Target, RNA polymerase sigma-70 region 4 domain-containing protein: MIDKETFRKTEGRIYRYYENLKKIDMLEHRCMVLENTKEQLRNDIKNTNVSIETDMNMGIGYEERVQTSSTCTSYAEKEIARQVNKMIQEWKDIRKEILKIHSKIRELNKQDPDMKYAIGLLDTQYRLIADMKYKDQLSLEKIGLKLNMDKSTVSRTRERIVKDVSKVVNL
Starting binder, a minibinder of 82 residues: MDLFEKVMELFKKYGAKISDEELEIMKRNYEKLKEKYPGNKDGFKLQLAMAYKAYIIDNKDLSDDDKLKLMSDVEKLIEKEN

Folding the sequences together gives this model.
């Protein structure tokens, strides 16, 4: 039996490890949303640029001699070019943000490697209970209801998890 | 070597594949832009840089990192044109 202070310190480290896992999950979701936005921007840039190229290819066949200034300095053409360049800048900015998020995920994955190893040694049922207790922060009673286990059995399993983890991370 | 040829060399350096048909279309667009902006170097440079950056973003042969590098190099090359 480990003393009460070692148990509390070890369980605190388990909570912090799972909090980092939750941050990683959130960051991975944010990357997925950003990748989708970047792909939509690529399509929008492509479609807008094709429209501009079509206008340029047809420009010689139009009544260019009627409005020379509209051909050279059209406000609409400058506005479209500004819009496309803004979308290109947004595409660049999203790529840079994705790289920053990947760097943050790598840093979070490096924290507490001894705890990562210890949690990795848990069998499937122990890991399921640890996820419910420390990631989802469910009460022992609610875990018991979800797994069809007595609360007292869940409590003993939690104590066993912390003890097993403590033996690994305190070597 | 003119600006168009310099830009096409940059594309080849990065491994962007350009078919003979695409190359002809790009050359024609380059010449049309020169005709459209004959005394307006800023307008020409804006439109040309926009067209090449849009093409680079849509390119399937380049990684996102290579796209960023190529766009930067193309912008610098166009900006330095007299």
């Amino acid at each position: 039996m480990i003393d009460k202070e070692t148990f509390r310190k070890t369980e605190g480290r388990i909570y912090r490890y799972y909090e980092n896992l939750k941050k990683i999950d959130m960051l991975e979701h944010r990357c997925m949303v950003l990748e989708n936005t970047k792909e939509q921007l690529r399509n929008d840039i492509k479609n807008t640029n094709v429209s501009i190229e079509t206008d340029m290819n047809m420009g010689i066949g139009y009544e260019e001699r009627v409005q020379t200034s509209s051909t050279c300095t059209s406000y609409a053409e400058k506005e479209i070019a500004r819009q496309v360049n803004k979308m290109i800048q947004e595409w660049k900015d999203i790529r840079k943000e994705i790289l920053k998020i990947h760097s943050k995920i790598r840093e979070l994955n490096k924290q507490d490697p001894d705890m990562k190893y210890a949690i990795g040694l848990l069998d499937t049922q122990y890991r399921l209970i640890a996820d419910m207790k420390y990631k989802d922060q469910l009460s022992l009673e609610k875990i018991g209801l979800k797994l069809n286990m007595d609360k007292s059995t869940v409590s003993r399993t939690r104590e066993r998890i912390v003890k097993d983890v403590s033996k690994v991370v305190n070597l | 070597m003119d600006l168009f040829e310099k830009v096409m060399e940059l594309f080849k350096k990065y491994g962007a594949k350009i078919s003979d048909e695409e190359l002809e279309i790009m050359k024609r667009n380059y010449e049309k832009l020169k005709e459209k902006y004959p005394g307006n170097k800023d307008g020409f440079k804006l439109q040309l840089a926009m067209a090449y950056k849009a093409y680079i973003i849509d390119n399937k042969d380049l990684s996102d990192d290579d796209k960023l590098k190529l766009m930067s190099d193309v912008e610098k090359l166009i900006e330095k044109e007299n």

The target sequence may be one domain of a larger protein. The binder docks onto a mostly helical surface of it. One stretch of this site runs from Lys38 to Asn57, and a second from Thr73 to Arg95. The surface is mixed: Ile45, Ile52, Met56, Ala81, Val84, Ile88 and Trp91 offer nonpolar area, while Lys38, Arg42, Lys46, Lys92 and Arg95 bring positive charge and Glu53 and Glu77 bring negative charge.

Everything said here about structure and binding comes from computer prediction; none of it has been measured in a laboratory.

In the starting model, three binder helices make the contacts. Helix 2 sits near Met56, Asn57 and Glu77, with Lys36 in a salt bridge to Glu77. Helix 3 lies across the middle: Met50 meets Ile52, Ala81, Val84 and Asn85, Ile57 meets Arg42, Ile45, Ile88 and Trp91, and Asp58 pairs with Arg42. Helix 4 covers the far end, where Leu68 and Met71 rest against Trp91 and Lys92, while Asp64 and Asp65 pair with Lys38 and Arg95. Each mutant below is compared with the reference, meaning the best design so far, which at first is the starting binder.

The first mutant carries Lys36→His, in helix 2. Lys36 forms a salt bridge with the target's Glu77. The mutant ranks about level with the reference, which stays unchanged. His36 now hydrogen-bonds to Glu77 and rests against Tyr62. Histidine is polar and aromatic, so it can plausibly replace one kind of contact with another. Elsewhere the model loses the salt bridge between the binder's Glu75 and the target's Lys92.

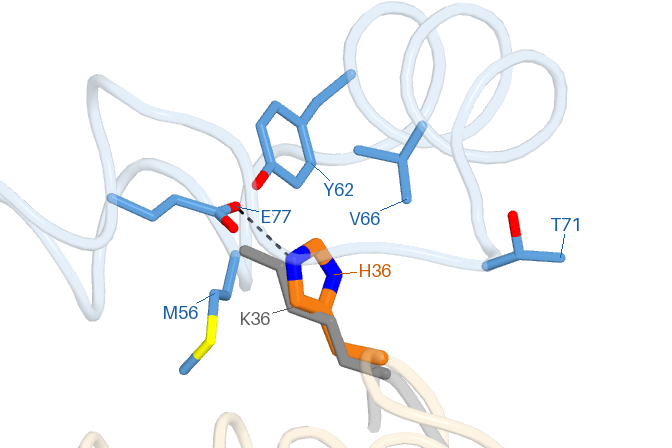
Lys36→His, with the old side chain in gray, the new one in orange and target residues including Tyr62 and Glu77 in blue. Each close-up shows one of several predicted models, with close polar atoms joined by dashes; the discussion ignores those that don't recur across predictions.

The next mutant combines two edits, Leu46→Ile in helix 3 and Lys67→Pro in helix 4. Leu46 only grazes Asn85, whereas Lys67 lies against Trp91. Together the edits are predicted to be severely damaging, and the reference is kept. The model no longer places either new residue reliably against the target. Proline generally disrupts a helix, which may contribute, but the two edits are never tested apart, so the loss cannot be assigned to one of them.

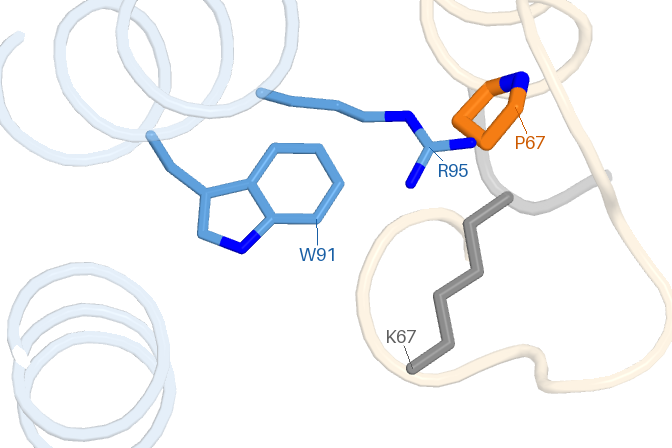
Lys67→Pro in helix 4, shown with the target's Trp91 and Arg95.

Ala51→Ser changes a small residue in the middle of helix 3. Ala51 makes only slight contact with the target's Asn49. With serine there, the mutant ranks far better and becomes the new reference, so Ser51 is carried forward. Ser51 lies close to both Asn49 and Glu53, though still lightly. A small polar side chain probably suits these polar neighbors better than a methyl group does. The binder's Lys32 also gains contact with Met56, and its Tyr55 with Glu53.

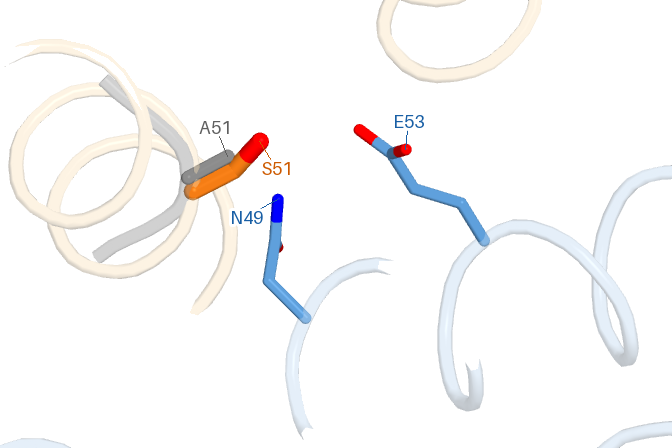
Ala51→Ser in helix 3, beside the target's Asn49 and Glu53.

Position 36 comes up again with Lys36→Arg. As before, the lysine is in a salt bridge with Glu77. This edit is predicted to be tolerated, with no real change in rank, and the reference keeps Lys36. Arg36 makes the same salt bridge, as expected when one positive side chain replaces another.

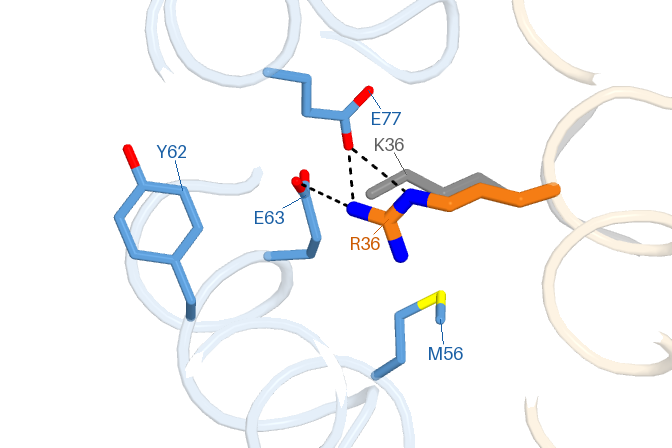
Lys36→Arg in helix 2, with Met56, Tyr62, Glu63 and Glu77 of the target.

Tyr37→Gln lies just beyond, in the loop after helix 2. Tyr37 hydrogen-bonds to Glu77. Computed binding stays about where it was, and the tyrosine remains in the reference. Gln37 has no lasting contact with the target, so this single hydrogen bond seems to contribute little in this version of the binder.

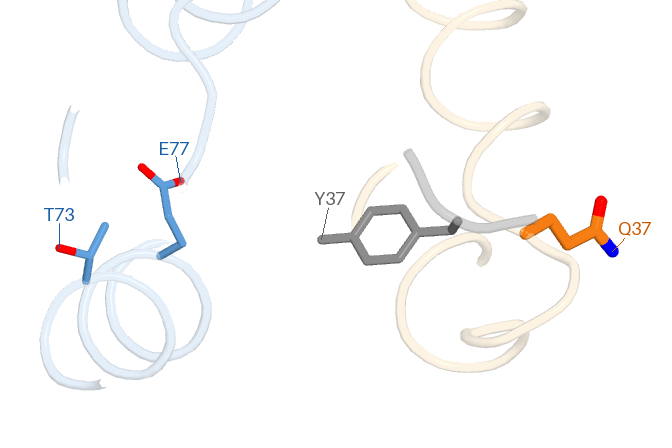
Tyr37→Gln in the loop after helix 2, near the target's Thr73 and Glu77.

Met50→Trp puts a large aromatic ring in helix 3. Met50 fits against Ile52, Ala81 and Val84, a nonpolar part of the site. The edit is predicted to destabilize the complex strongly, and the reference keeps methionine. Trp50 does find partners, touching Ala81, Arg82 and Asn85 and hydrogen-bonding to Asn85, but the contacts with Ile52 and Val84 are gone. The likeliest reason is size: the indole seems too bulky for the space methionine fills. The model also leaves the binder's Lys53 near the target's Lys92, two like charges.

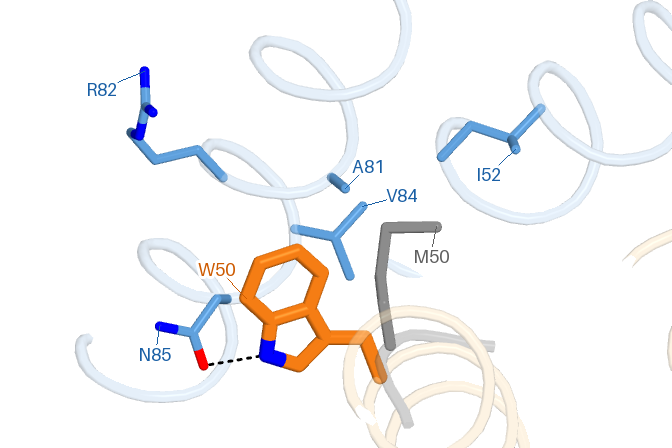
Met50→Trp in helix 3, against Ile52, Ala81, Arg82, Val84 and Asn85 of the target.

Asn40→Asp is a loop edit at a residue with no consistent contact to the target. The mutant ranks about the same as the reference, which does not change. Asp40 forms a salt bridge with the target's Lys78, and the binder's Lys36 adds one with Glu63. On paper both look helpful, and the contacts do not explain why the ranking fails to move.

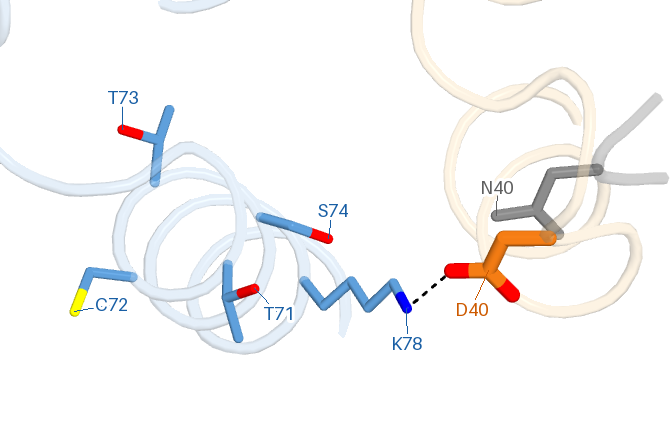
Asn40→Asp in the loop, with target residues Thr71 to Ser74 and Lys78.

Another mutant brings two edits to helix 3, Gln47→Ile and Tyr55→Arg. Gln47 lightly touches Glu77 and Ala81, while Tyr55 hydrogen-bonds to Glu53 and lies against it. The pair is predicted to be advantageous, and the mutant becomes the reference with both Ile47 and Arg55 on board. Arg55 forms a salt bridge with Glu53, a sensible match of opposite charges. Ile47 keeps the same light contacts, and the neighboring Leu46 now reaches Lys78 and Arg82. Since the edits arrive together, how much each contributes is unknown.

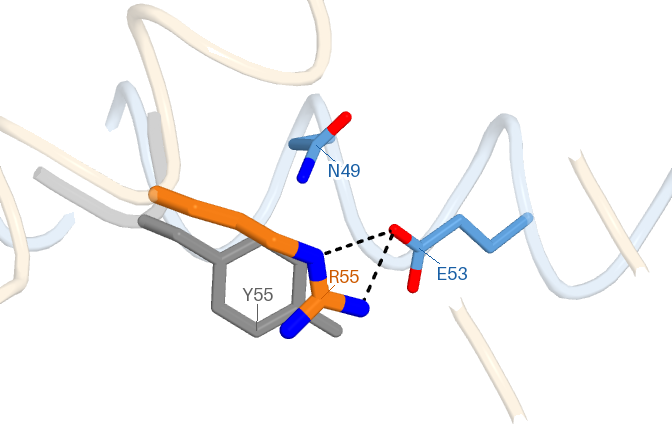
Tyr55→Arg in helix 3, facing the target's Asn49 and Glu53.

In helix 4, Leu68→Ser replaces a nonpolar side chain that nestles among Trp91, Lys92 and Arg95. Computed binding goes down sharply, and the reference keeps its leucine. The model gives Ser68 no dependable place at the interface. Serine is smaller and more polar, so it probably cannot replace the nonpolar surface that leucine offers to Trp91.

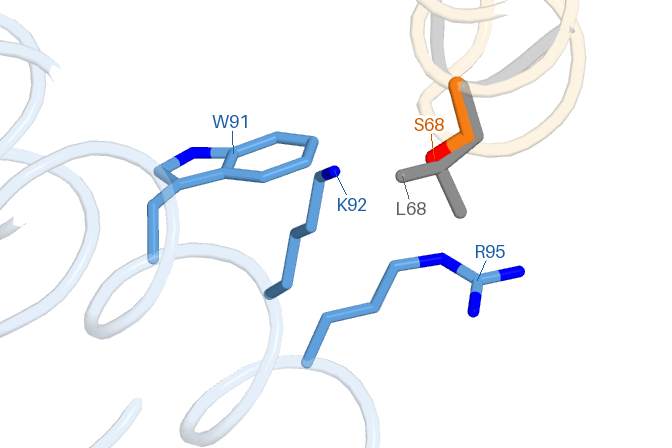
Leu68→Ser, the mutant laid onto the earlier design's pose, with the target's Trp91, Lys92 and Arg95.

Asn29→Phe falls in helix 2. Asn29 sits against Glu53 and hydrogen-bonds to Asn57. The mutant ranks better, and Phe29 joins the reference. The phenyl ring reaches Ile52 and Met56 as well as Glu53, while the backbone at position 29 hydrogen-bonds to Asn57. Added nonpolar contact with Ile52 and Met56 is the probable reason. Around it, the binder's Lys36 also comes to touch Met56, and Tyr37 touches Lys78.

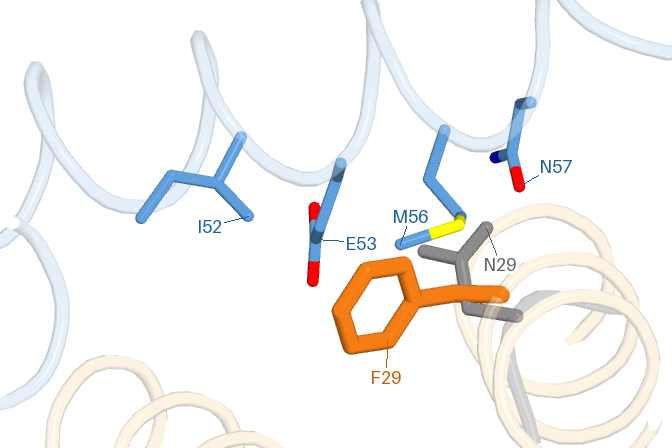
Asn29→Phe in helix 2, with Ile52, Glu53, Met56 and Asn57 of the target.

Next door, Arg28→Gln alters a side chain that hydrogen-bonds to the backbone of the target's Asn57 and lies against that residue. The edit is predicted to be tolerated, and the reference keeps arginine. Gln28 still rests on Asn57 but loses the hydrogen bond. The remaining contact may be enough here, which would make the positive charge dispensable.

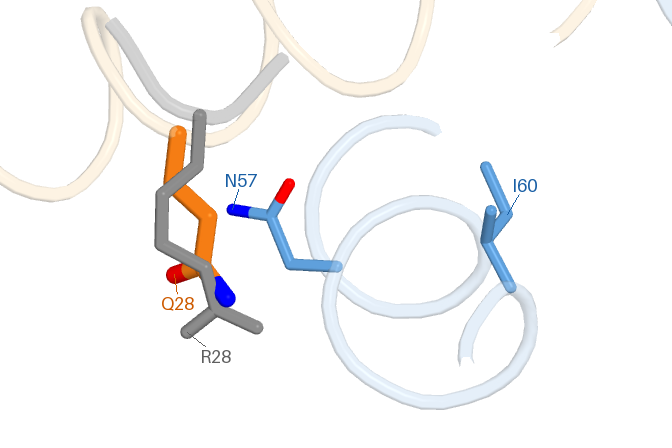
Arg28→Gln in helix 2, near the target's Asn57 and Ile60.

Ile57→Val trims one carbon from a helix 3 residue that touches Arg42, Ile88 and Trp91. Rank hardly shifts, so the isoleucine stays in the reference. Val57 meets the same three target residues, as a slightly smaller nonpolar side chain plausibly can. Elsewhere the binder's Met50 gains Asn49, and Leu68 loses Trp91.

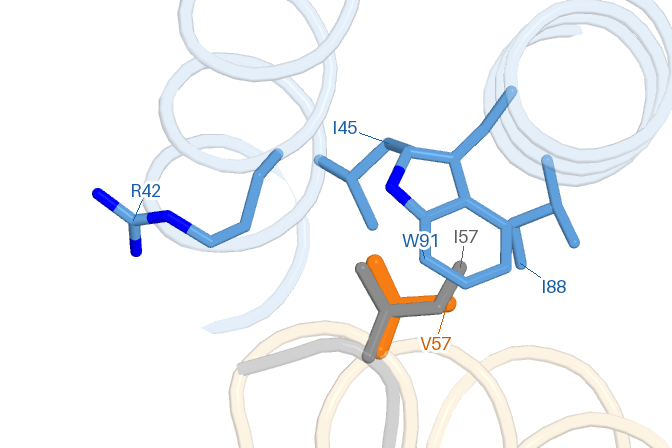
Ile57→Val in helix 3, among Arg42, Ile45, Ile88 and Trp91 of the target.

Ser51→Tyr returns to the position changed earlier from alanine. In the current reference, Ser51 hydrogen-bonds to both Asn49 and Glu53. The mutant is on a par with the reference, which keeps serine. Tyr51 lies against both target residues, hydrogen-bonds to Glu53, and makes a backbone hydrogen bond to Asn49. Tyrosine also carries a hydroxyl, so it can stay polar toward these neighbors, and its extra bulk appears to be accommodated.

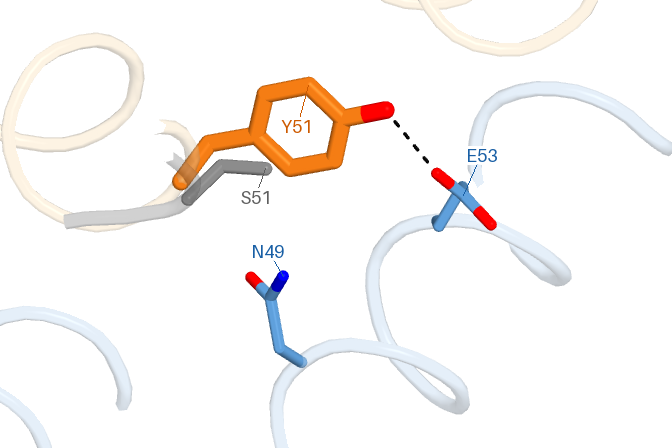
Ser51→Tyr in helix 3, beside the target's Asn49 and Glu53.

Met71→Gln tests the far part of helix 4, where Met71 rests against Lys92. The edit is predicted to be highly damaging, and methionine remains in the reference. Gln71 has no reliably modelled position on the target. Losing a nonpolar side chain is a plausible cause, although a single contact with Lys92 does not readily account for so large a drop.

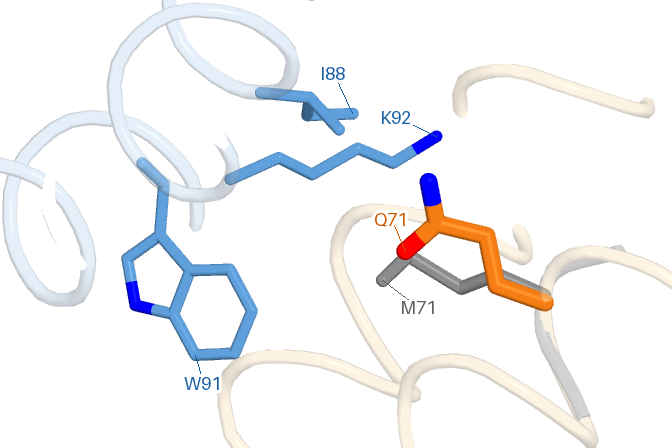
Met71→Gln, the mutant laid onto the earlier design's pose, with Ile88, Trp91 and Lys92 of the target.

One more mutant pairs Tyr37→Asp, in the loop, with Arg55→Leu, in helix 3. Tyr37 now touches Ser74 and Lys78 and hydrogen-bonds to Glu77 and to the backbone of Ser74; Arg55 holds its salt bridge with Glu53. The mutant ranks worse, and the reference stands. Neither Asp37 nor Leu55 keeps a steady contact, and the binder's Lys32 and Lys36 both lose Met56. Asp37 would bring negative charge near Glu77, and Leu55 cannot pair with Glu53, but the two effects cannot be separated.

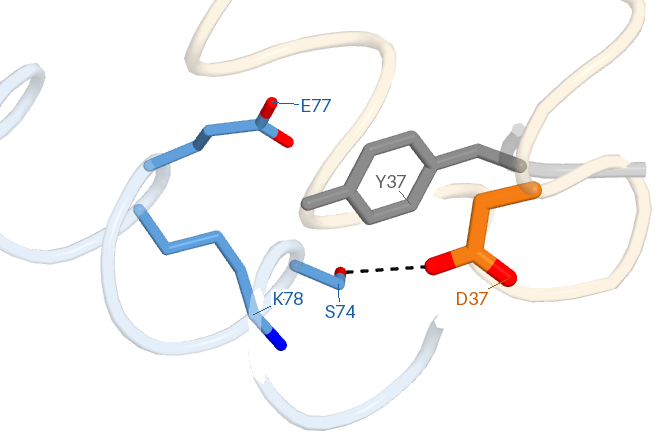
Tyr37→Asp in the loop, near Ser74, Glu77 and Lys78 of the target.

The reference at this point is the best design overall. It differs from the starting binder by Asn29→Phe, Gln47→Ile, Ala51→Ser and Tyr55→Arg, and it ranks far better than that start, with a confidently predicted interface.

Best design: MDLFEKVMELFKKYGAKISDEELEIMKRFYEKLKEKYPGNKDGFKLILAMSYKARIIDNKDLSDDDKLKLMSDVEKLIEKEN

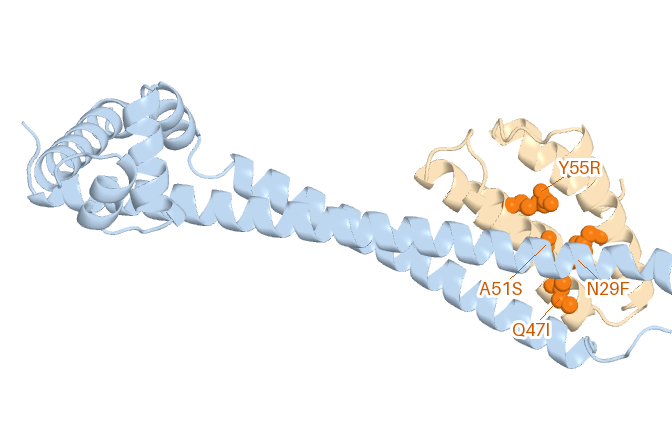
The whole complex, target in pale blue and binder in pale orange, with the side chains that differ from the start as orange spheres.

What does this target want from a binder? The predictions favor nonpolar side chains in helices 3 and 4 facing the groove lined by Ala81, Val84, Ile88 and Trp91. Leucine at 68 and methionine at 71 should stay nonpolar, since serine and glutamine there are predicted to be very costly. Position 50 wants a side chain that fits like methionine; tryptophan is too much. Position 57 accepts either isoleucine or valine.

Near Asn49 and Glu53, the predictions favor polar groups at position 51, where serine outranks alanine and tyrosine does as well as serine. Arginine at 55 matches the charge of Glu53, though its benefit is seen only alongside Ile47. At position 29, phenylalanine makes good use of Ile52 and Met56.

Other positions are more forgiving. Lysine, arginine and histidine are equivalent at 36, glutamine is acceptable at 28, and a new salt bridge from position 40 brings no gain. Tyr37 can become glutamine in an earlier version of the binder, but aspartate there, combined with the loss of Arg55, is unfavorable. Asp58, Asp64 and Asp65 pair with Arg42, Lys38 and Arg95 in the model; they are untested, so keeping them is the cautious choice. Proline within helix 4 is best avoided, even though its one trial also changed Leu46.